Mutating a nanobody against 3-methylmercaptopropionyl-CoA ligase

The target was 3-methylmercaptopropionyl-CoA ligase, possibly a single domain of it.

Target sequence: MINASGFKVWPREVEECLYEHPAVREAAVVGAPDPYRGETVLAYVSCKPGAQVDEAALTAHCRAALAVYKCPRHIHIVDELPKTATGKIQRHALRNALRTGPNT

Starting nanobody, numbered sequentially along the chain: QVQLVETGGGLVQAGGSLRLSCATSGFSVEDRGMGWYRQAPGKERELVASILRTGTTSYADSVKGRFTISRDNAKNTISLEMNSLKPDDTAVYYCNIGQRRYNDDDNWGQGTQVTVSS

Predicted structure:
């Protein structure tokens, strides 16, 4: 659960919206620290082999399908989301990367 | 039970046109994201067109300007209008529903064959 300016945002609801796009293979929604909102909604998405989608298309879909406060501030298109040895998406690894900032 | 049946494939000469149809049951086409995929022999499956629950459409670069995805809520179908066909468009075409979560089970039907000759 993400708390953005007192609004409760459930990552699964946002993830389900992202998955509706046929190009999406993996989606994970996390909260990031935000000085004005407490948290902000961020998303990470990977594409199926042979498929493409850009951030603008996914953002437009979310804005049309979700209340504004639930929409991701940013959607990062990546090659692969971090996973456990059993193949489960590791949302805490994504949150930890946000706390340390961009890696070089 | 969700069912998807592709029709409209066939043999056409380069420069020609075809219209594929996907008859659906067990859900309303306006409530789900859907797409058209294709797979040529020896190649991986490729998403060529999508239409989202909101009506927004997207296309692979290889088909932009030539293919049009559409939805008919009254008939509960989606369609793919294919114009200016090229031999490289030869493939089996499948419709499918977007996922709801990671690793959703996908059942691919038989699809419909499109063959474009020179």
């Amino acid at each position: 659960m993400i708390n953005a300016s007192g609004f409760k945002v459930w990552p699964r609801e946002v993830e389900e919206c992202l998955y509706e796009h046929p190009a999406v293979r993996e989606a994970a929604v996390v909260g990031a620290p935000d000085p004005y909102r407490g948290e902000t909604v961020l998303a990470y998405v990977s594409c199926k082999p042979g498929a493409q989608v850009d951030e603008a298309a996914l953002t437009a879909h979310c804005r049309a399908a979700l209340a504004v406060y639930k929409c991701p501030r940013h959607i990062h298109i990546v090659d692969e989301l971090p996973k456990t040895a059993t193949g489960k998406i590791q949302r805490h690894a994504l949150r930890n990367a946000l706390r340390t900032g961009p890696n070089t | 039970q969700v069912q998807l049946v592709e029709t409209g494939g066939g043999l056409v000469q380069a420069g020609g046109s075809l219209r594929l149809s996907c008859a659906t049951s067990g859900f309303s086409v306006e409530d789900r994201g859907m797409g058209w995929y294709r797979q040529a022999p020896g190649k991986e499956r490729e998403l060529v067109a999508s239409i989202l629950r909101t009506g927004t459409t997207s296309y692979a670069d290889s088909v932009k300007g030539r293919f049009t995805i559409s939805r008919d809520n009254a008939k509960n179908t989606i369609s793919l209008e294919m114009n200016s066909l090229k031999p490289d468009d030869t493939a089996v075409y499948y419709c499918n529903i977007g996922q709801r979560r990671y690793n959703d089970d996908d059942n691919w039907g038989q699809g419909t064959q499109v063959t474009v000759s020179s």

All structures and binding effects described here were computed, not measured.

1. The first mutant combined R100->I and Y102->D in the binder's CDR3. R100 had only grazed target E16 and Y19, whereas Y102 had hydrogen-bonded through its backbone to target Y19 and packed against Y19, E26 and I89. The predicted binding verdict was unfavorable, and the starting sequence remained the working design. The mutant could not be placed confidently on the target. Aspartate probably suited the site poorly, lacking the ring's packing surface and bringing negative charge toward target E26, though R100->I may also have contributed.

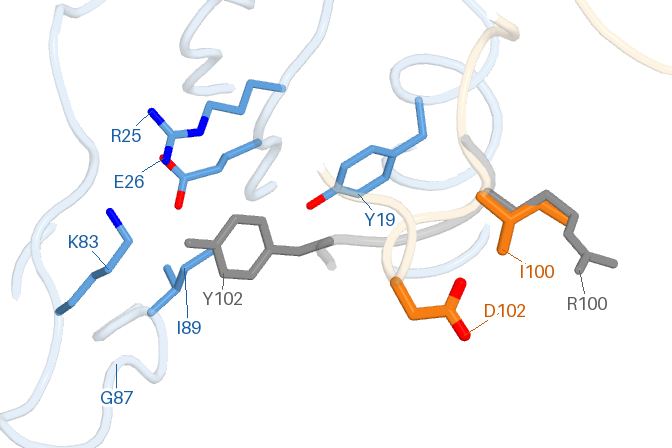
Binder mutations Y102->D and R100->I near target Y19, E26 and I89, with old side chains in gray, new ones in orange and target residues in blue. Each close-up shows one of several predicted models, with close polar atoms joined by dashes; the discussion ignores those that don't recur across predictions.

2. R53->K in CDR2 was paired with G98->Q in CDR3. R53 had formed a salt bridge with target E20, and G98 had lightly touched target Y19 and E20. With these introduced, predicted affinity fell, and both were discarded. No reliable binding mode emerged. Lysine keeps the charge but lacks arginine's reach and forked hydrogen bonding, while glutamine may have been too long for the space beside the glycine.

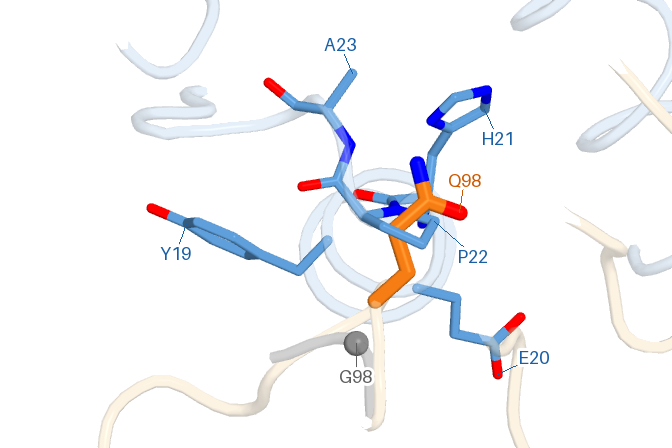
Binder G98->Q, overlaid on the working design's pose, beside target Y19, E20, H21 and P22.

3. G98->A added a methyl group near target Y19 and E20, and Y102->R replaced the ring lying against target Y19, E26 and I89. This mutant brought no predicted gain or loss and was not adopted. A98 packed against target E20 and P22. R102 kept the backbone bond to target Y19 and the packing on E26 and I89, and added a hydrogen bond to the G87 backbone. However, binder L47 and T54 lost contact with target P22 and A64, respectively, and binder Q99 lost its backbone bond to target Y19. These changes apparently balanced out.

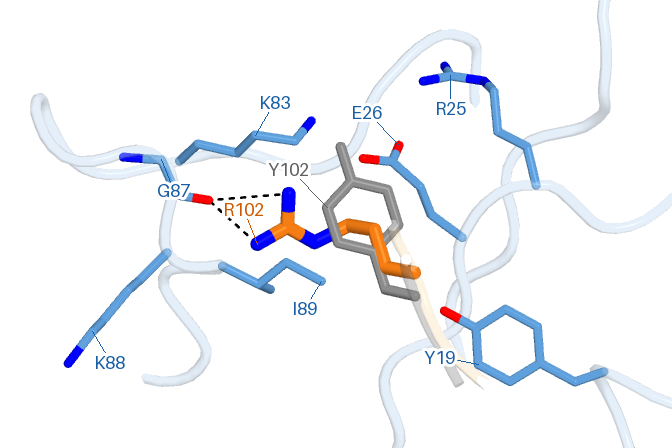
Binder Y102->R among target Y19, E26, G87 and I89.

4. Next came L52->F and Y102->N. In CDR2, L52 had rested against target H21 and H61, while Y102 had covered target Y19, E26 and I89. For this pair, the computed verdict on binding was unfavorable, so the working design stood. The complex could not be modelled with confidence. Phenylalanine may have crowded the histidines, or asparagine may have been too short to span the surface that tyrosine and arginine had both reached.

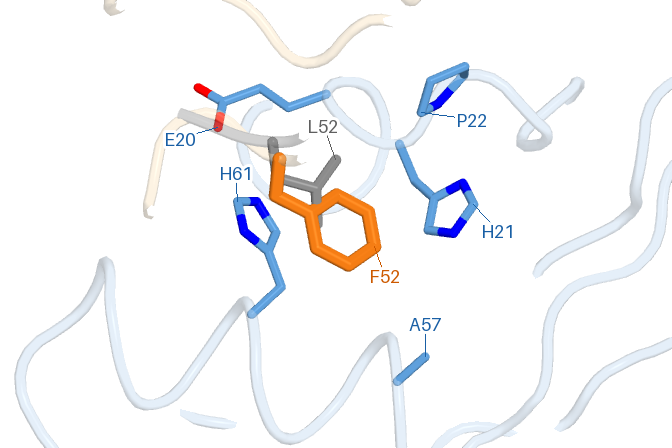
Binder L52->F next to target H21, P22 and H61.

5. E30->R changed a CDR1 residue with no stable target contact, and Q99->K changed a CDR3 residue that had packed on target Y19 and hydrogen-bonded to the backbones of Y19 and V24. With both in place, predicted affinity rose, and this mutant became the working design. R30 made no stable contact either. K99 kept the interactions with target Y19 but bonded to the backbone of R25 instead of V24. Target K48 gained a hydrogen bond from binder N96 and a salt bridge with binder D106, although binder L47 lost its packing on target P22. A better-seated CDR3 could explain the gain, but the two mutations were not tested separately.

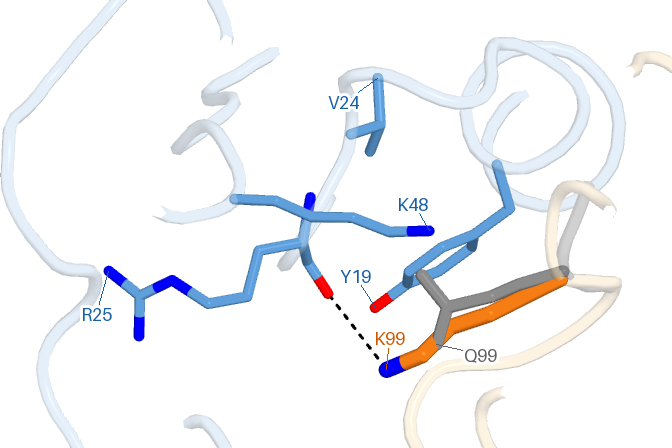
Binder Q99->K with target Y19, V24, R25 and K48.

6. K99->R was combined with R101->G. K99 had engaged target Y19 and the R25 backbone, and R101 had formed a salt bridge with target E16 while pressing against the like-charged target R12. The mutant was expected to bind about equally well and was set aside. R99 reproduced the lysine's contacts, G101 merely brushed target Y19, and binder Y102 lost its packing on target E26. Relief from the repulsion with target R12 may have offset the lost salt bridge.

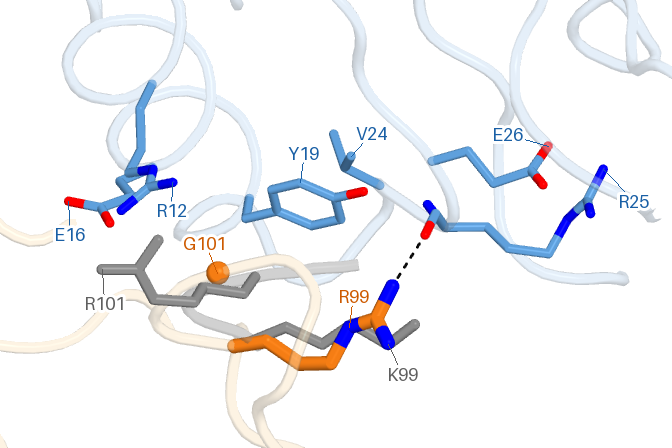
Binder K99->R and R101->G near target R12, E16, Y19 and R25.

7. I97->F enlarged a CDR3 residue that had scarcely reached target K48, and R101->H replaced the arginine beside target R12 and E16. Here the predicted verdict was strongly unfavorable, and neither mutation was kept. No dependable pose was found. Because the mutant containing G101 had managed without the salt bridge, poor accommodation of one of the new rings seemed a likelier cause than loss of that bond.

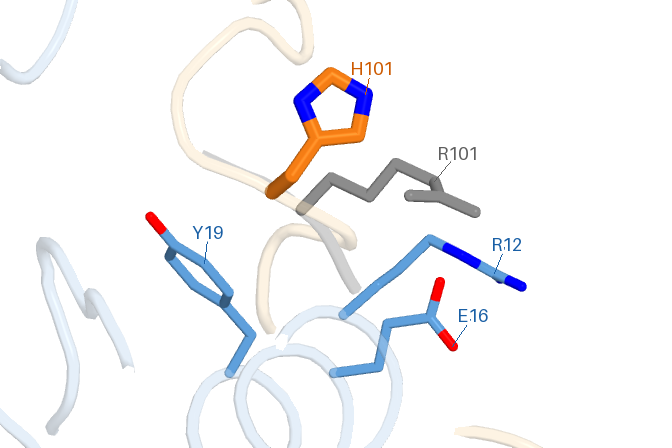
Binder R101->H beside target R12, E16 and Y19.

8. G35->Y in CDR1 accompanied R101->E. G35 had just touched target P22, and R101 had paired with target E16 close to R12. Once these were introduced, modelled affinity fell sharply, leaving the working design unchanged. The mutant's position on the target was uncertain. Tyrosine may have obstructed the close approach of target P22, and glutamate may have been repelled by target E16, despite the positive R12 nearby.

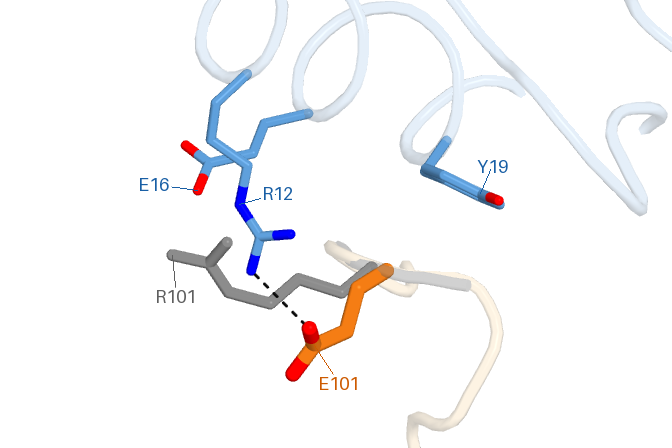
Binder R101->E with target R12, E16 and Y19.

9. D31->I and M34->F altered CDR1 residues that had made only marginal contact with target E20 and P22, respectively. The mutant was predicted to bind neither better nor worse and was not carried forward. I31 had no lasting target contact, F34 remained at the fringe of target P22, and binder Y102 lost its packing on target K83. The added hydrophobic surface apparently found little to cover.

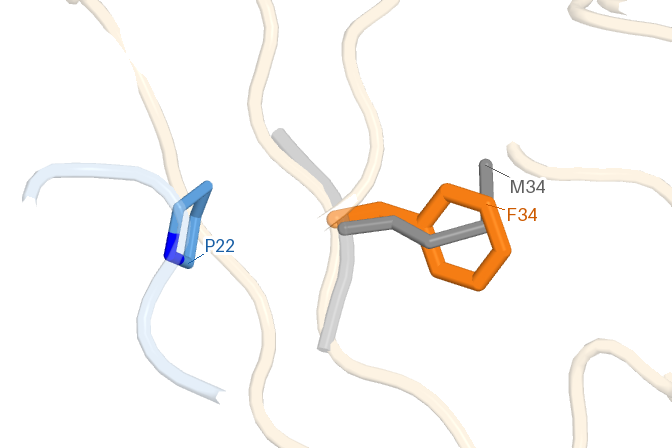
Binder M34->F near target P22.

10. T54->Y changed a CDR2 residue lying against target A64, and K99->R again replaced the lysine engaging target Y19 and R25. Taking the two together, the computed verdict was neutral, and the working design was retained. Y54 covered target A64 and A65. R99 bonded to the backbones of target Y19, E20, V24 and R25, but no longer packed on Y19 and sat near the like-charged K48. Binder Y102 also lost contact with target K83. Repulsion and lost packing may have cancelled the benefit of the new contacts.

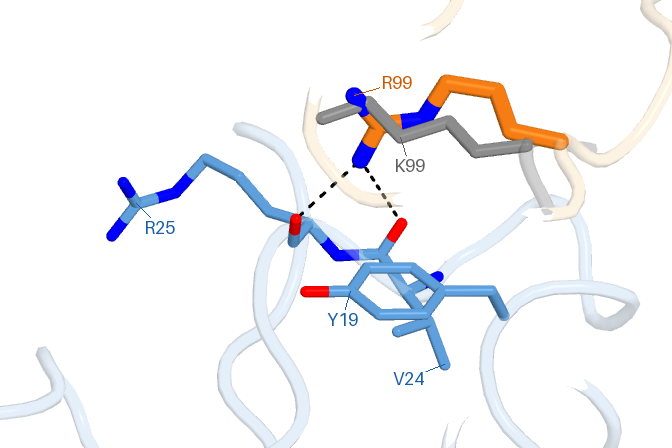
Binder K99->R beside target Y19, V24 and R25.

11. G98->N was paired with R101->S. G98 had lain loosely against target Y19, E20 and P22, and R101 had bridged to target E16 while close to R12. With these mutations, predicted affinity rose greatly, and the mutant became the working design. N98 hydrogen-bonded to the backbones of target Y19, H21 and V24, and also to K48. S101 only skimmed target Y19, and binder E46 gained packing against target G50. Asparagine's short amide, which both donates and accepts hydrogen bonds, probably matched this cluster of polar groups well. Removing the repulsion with target R12 may have helped too.

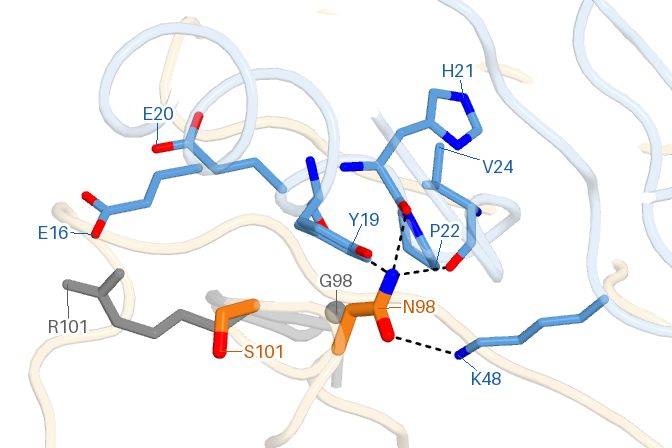
Binder G98->N and R101->S with target E16, Y19, H21, V24 and K48.

12. G33->L in CDR1 was combined with L52->Y. G33 had made faint contact with target E20, and L52 had packed against target H21 and H61. This mutant was predicted to bind much worse and was dropped. It gave no trustworthy arrangement on the target. Both mutations added bulk near target E20 and H21, so crowding was plausible, as with the earlier phenylalanine at binder position 52.

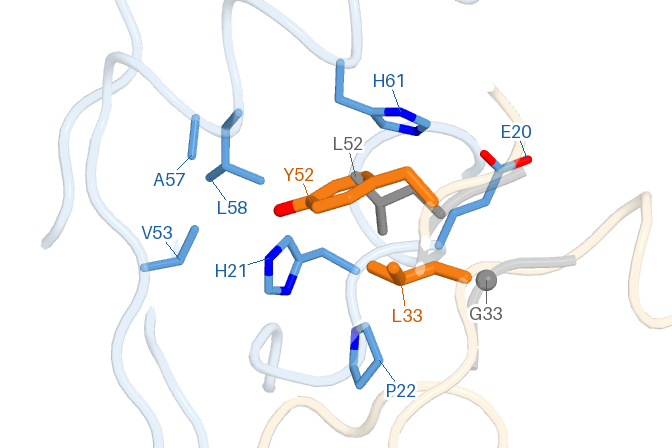
Binder L52->Y and G33->L, overlaid on the working design's pose, near target E20, H21 and H61.

13. T56->A in CDR2 and I97->V in CDR3 trimmed residues that had no persistent contact with the target. For these mutations, the predicted verdict was favorable, and both entered the working design. Neither new side chain made a stable target contact, although Y37 in the binder's framework gained packing against target A51. The contacts did not clearly explain the improvement.

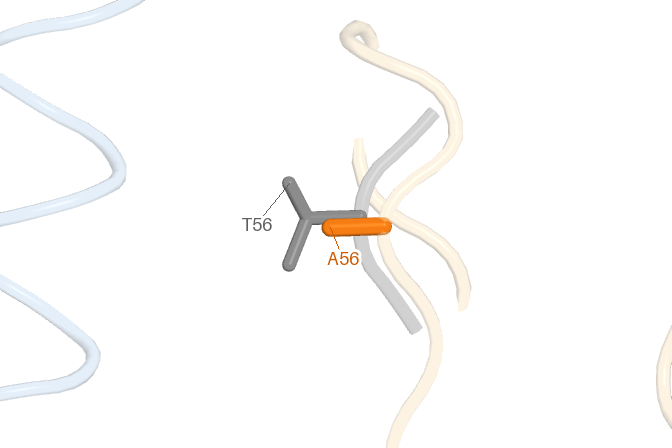
Binder T56->A, with no target residue close enough to be drawn.

14. N98->A and Y102->R were made together. N98 had bonded to target K48 and the backbones of Y19, H21 and V24, while Y102 had packed across target E26, K83, G87 and I89. With this pair introduced, computed affinity dropped steeply, and the mutant was rejected. A98 packed on target E20 and P22 without replacing the hydrogen bonds. R102 formed a salt bridge with target E26 but approached the positive K83. Binder R100 lost a salt bridge with target E16, and binder E46 and K99 lost packing on target G50 and Y19, respectively. The same A98 and R102 had been neutral when they replaced glycine and tyrosine in mutant 3, which suggested that losing the asparagine was the main cost.

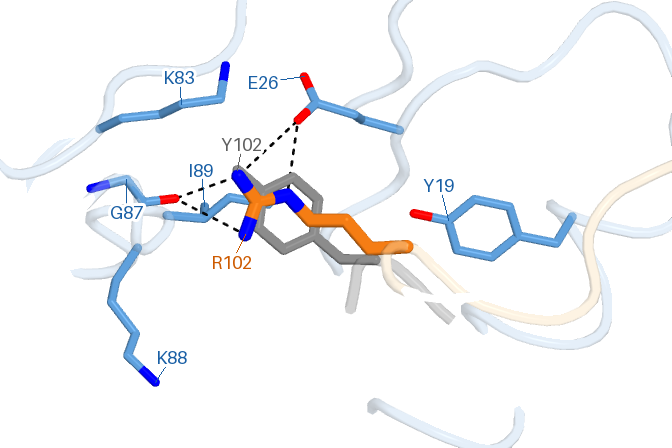
Binder Y102->R among target Y19, E26, K83, G87 and I89.

15. G33->E replaced the glycine bordering target E20, and L52->P replaced the leucine against target H21 and H61. The mutant was expected to bind far more weakly and was discarded. Its binding mode could not be predicted with confidence. Glutamate may have been repelled by target E20, while proline may have distorted CDR2 and removed the leucine's packing.

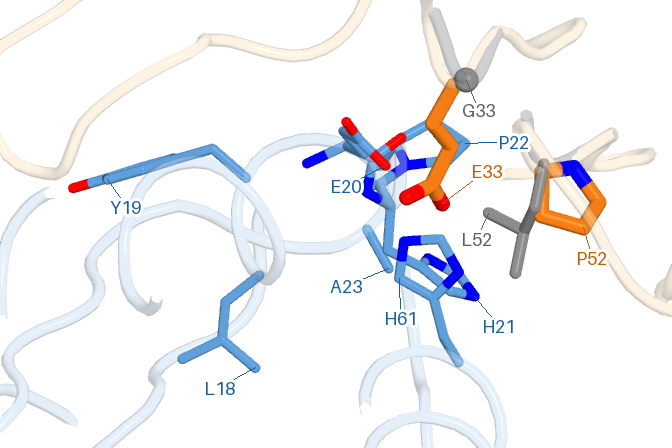
Binder L52->P and G33->E, overlaid on the working design's pose, beside target E20, H21 and H61.

16. L52->I changed the branching of the side chain against target H21 and H61, and N98->S shortened the residue bonded to target Y19, H21, V24 and K48. The predicted binding verdict was markedly unfavorable, so the working design stayed. I52 still packed on both histidines, but S98 engaged only target E20, through packing and a bond to its backbone. Binder Y37 lost its contact with target A51, binder K99 its bond to target R25, and binder R100 its salt bridge with target E16. Serine probably could not sustain the asparagine's network, although a cost from isoleucine was not excluded.

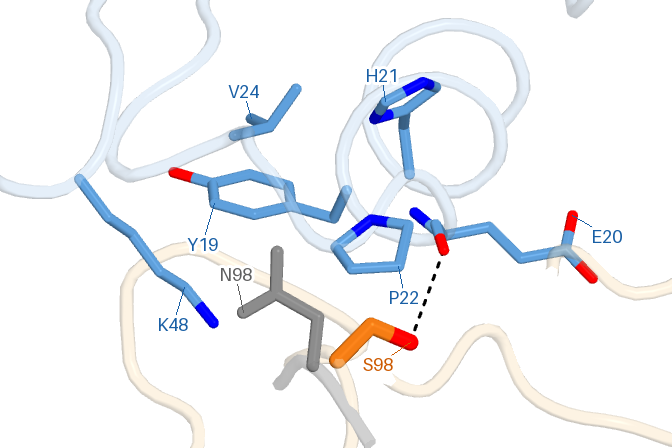
Binder N98->S with target Y19, E20, H21, V24 and K48.

The best design was mutant 13, which carried E30->R, T56->A, I97->V, G98->N, Q99->K and R101->S. Its interface was modelled with confidence, and it was predicted to bind far better than the starting nanobody.

Final sequence: QVQLVETGGGLVQAGGSLRLSCATSGFSVRDRGMGWYRQAPGKERELVASILRTGATSYADSVKGRFTISRDNAKNTISLEMNSLKPDDTAVYYCNVNKRSYNDDDNWGQGTQVTVSS

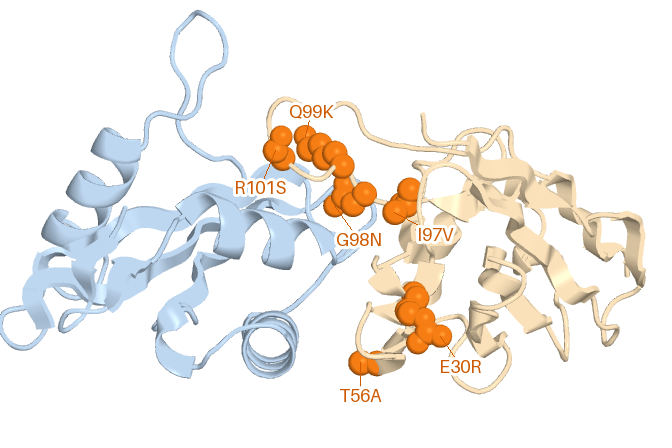
The whole final complex, with the target in pale blue, the binder in pale orange and side chains that differ from the start as orange spheres.

The predictions favored a binder that gripped the target from Y19 to R25, where a helix runs through a loop into a strand. In CDR3, this meant asparagine at 98 to bond with the target's backbone and K48, lysine or arginine at 99 to reach the target's R25 backbone, and a large side chain at 102, tyrosine in the best design, to cover target E26 and I89. Binder R53, R100 and D106 supplied opposite charges for target E20, E16 and K48, respectively, while a small serine sufficed at 101. Binder L52 provided aliphatic packing against target H21 and H61, and binder Y37, L47 and S50 held target P22.

Designs scored against this target fared worse in the predictions when they had alanine or serine in place of binder N98, a ring at 52, a larger residue in place of G33 or G35, or a short polar residue at 102. Acidic substitutions near target E16, E20 or E26 also appeared only in disfavored mutants. Since every mutant carried two mutations, these preferences were inferred from pairs rather than established one position at a time.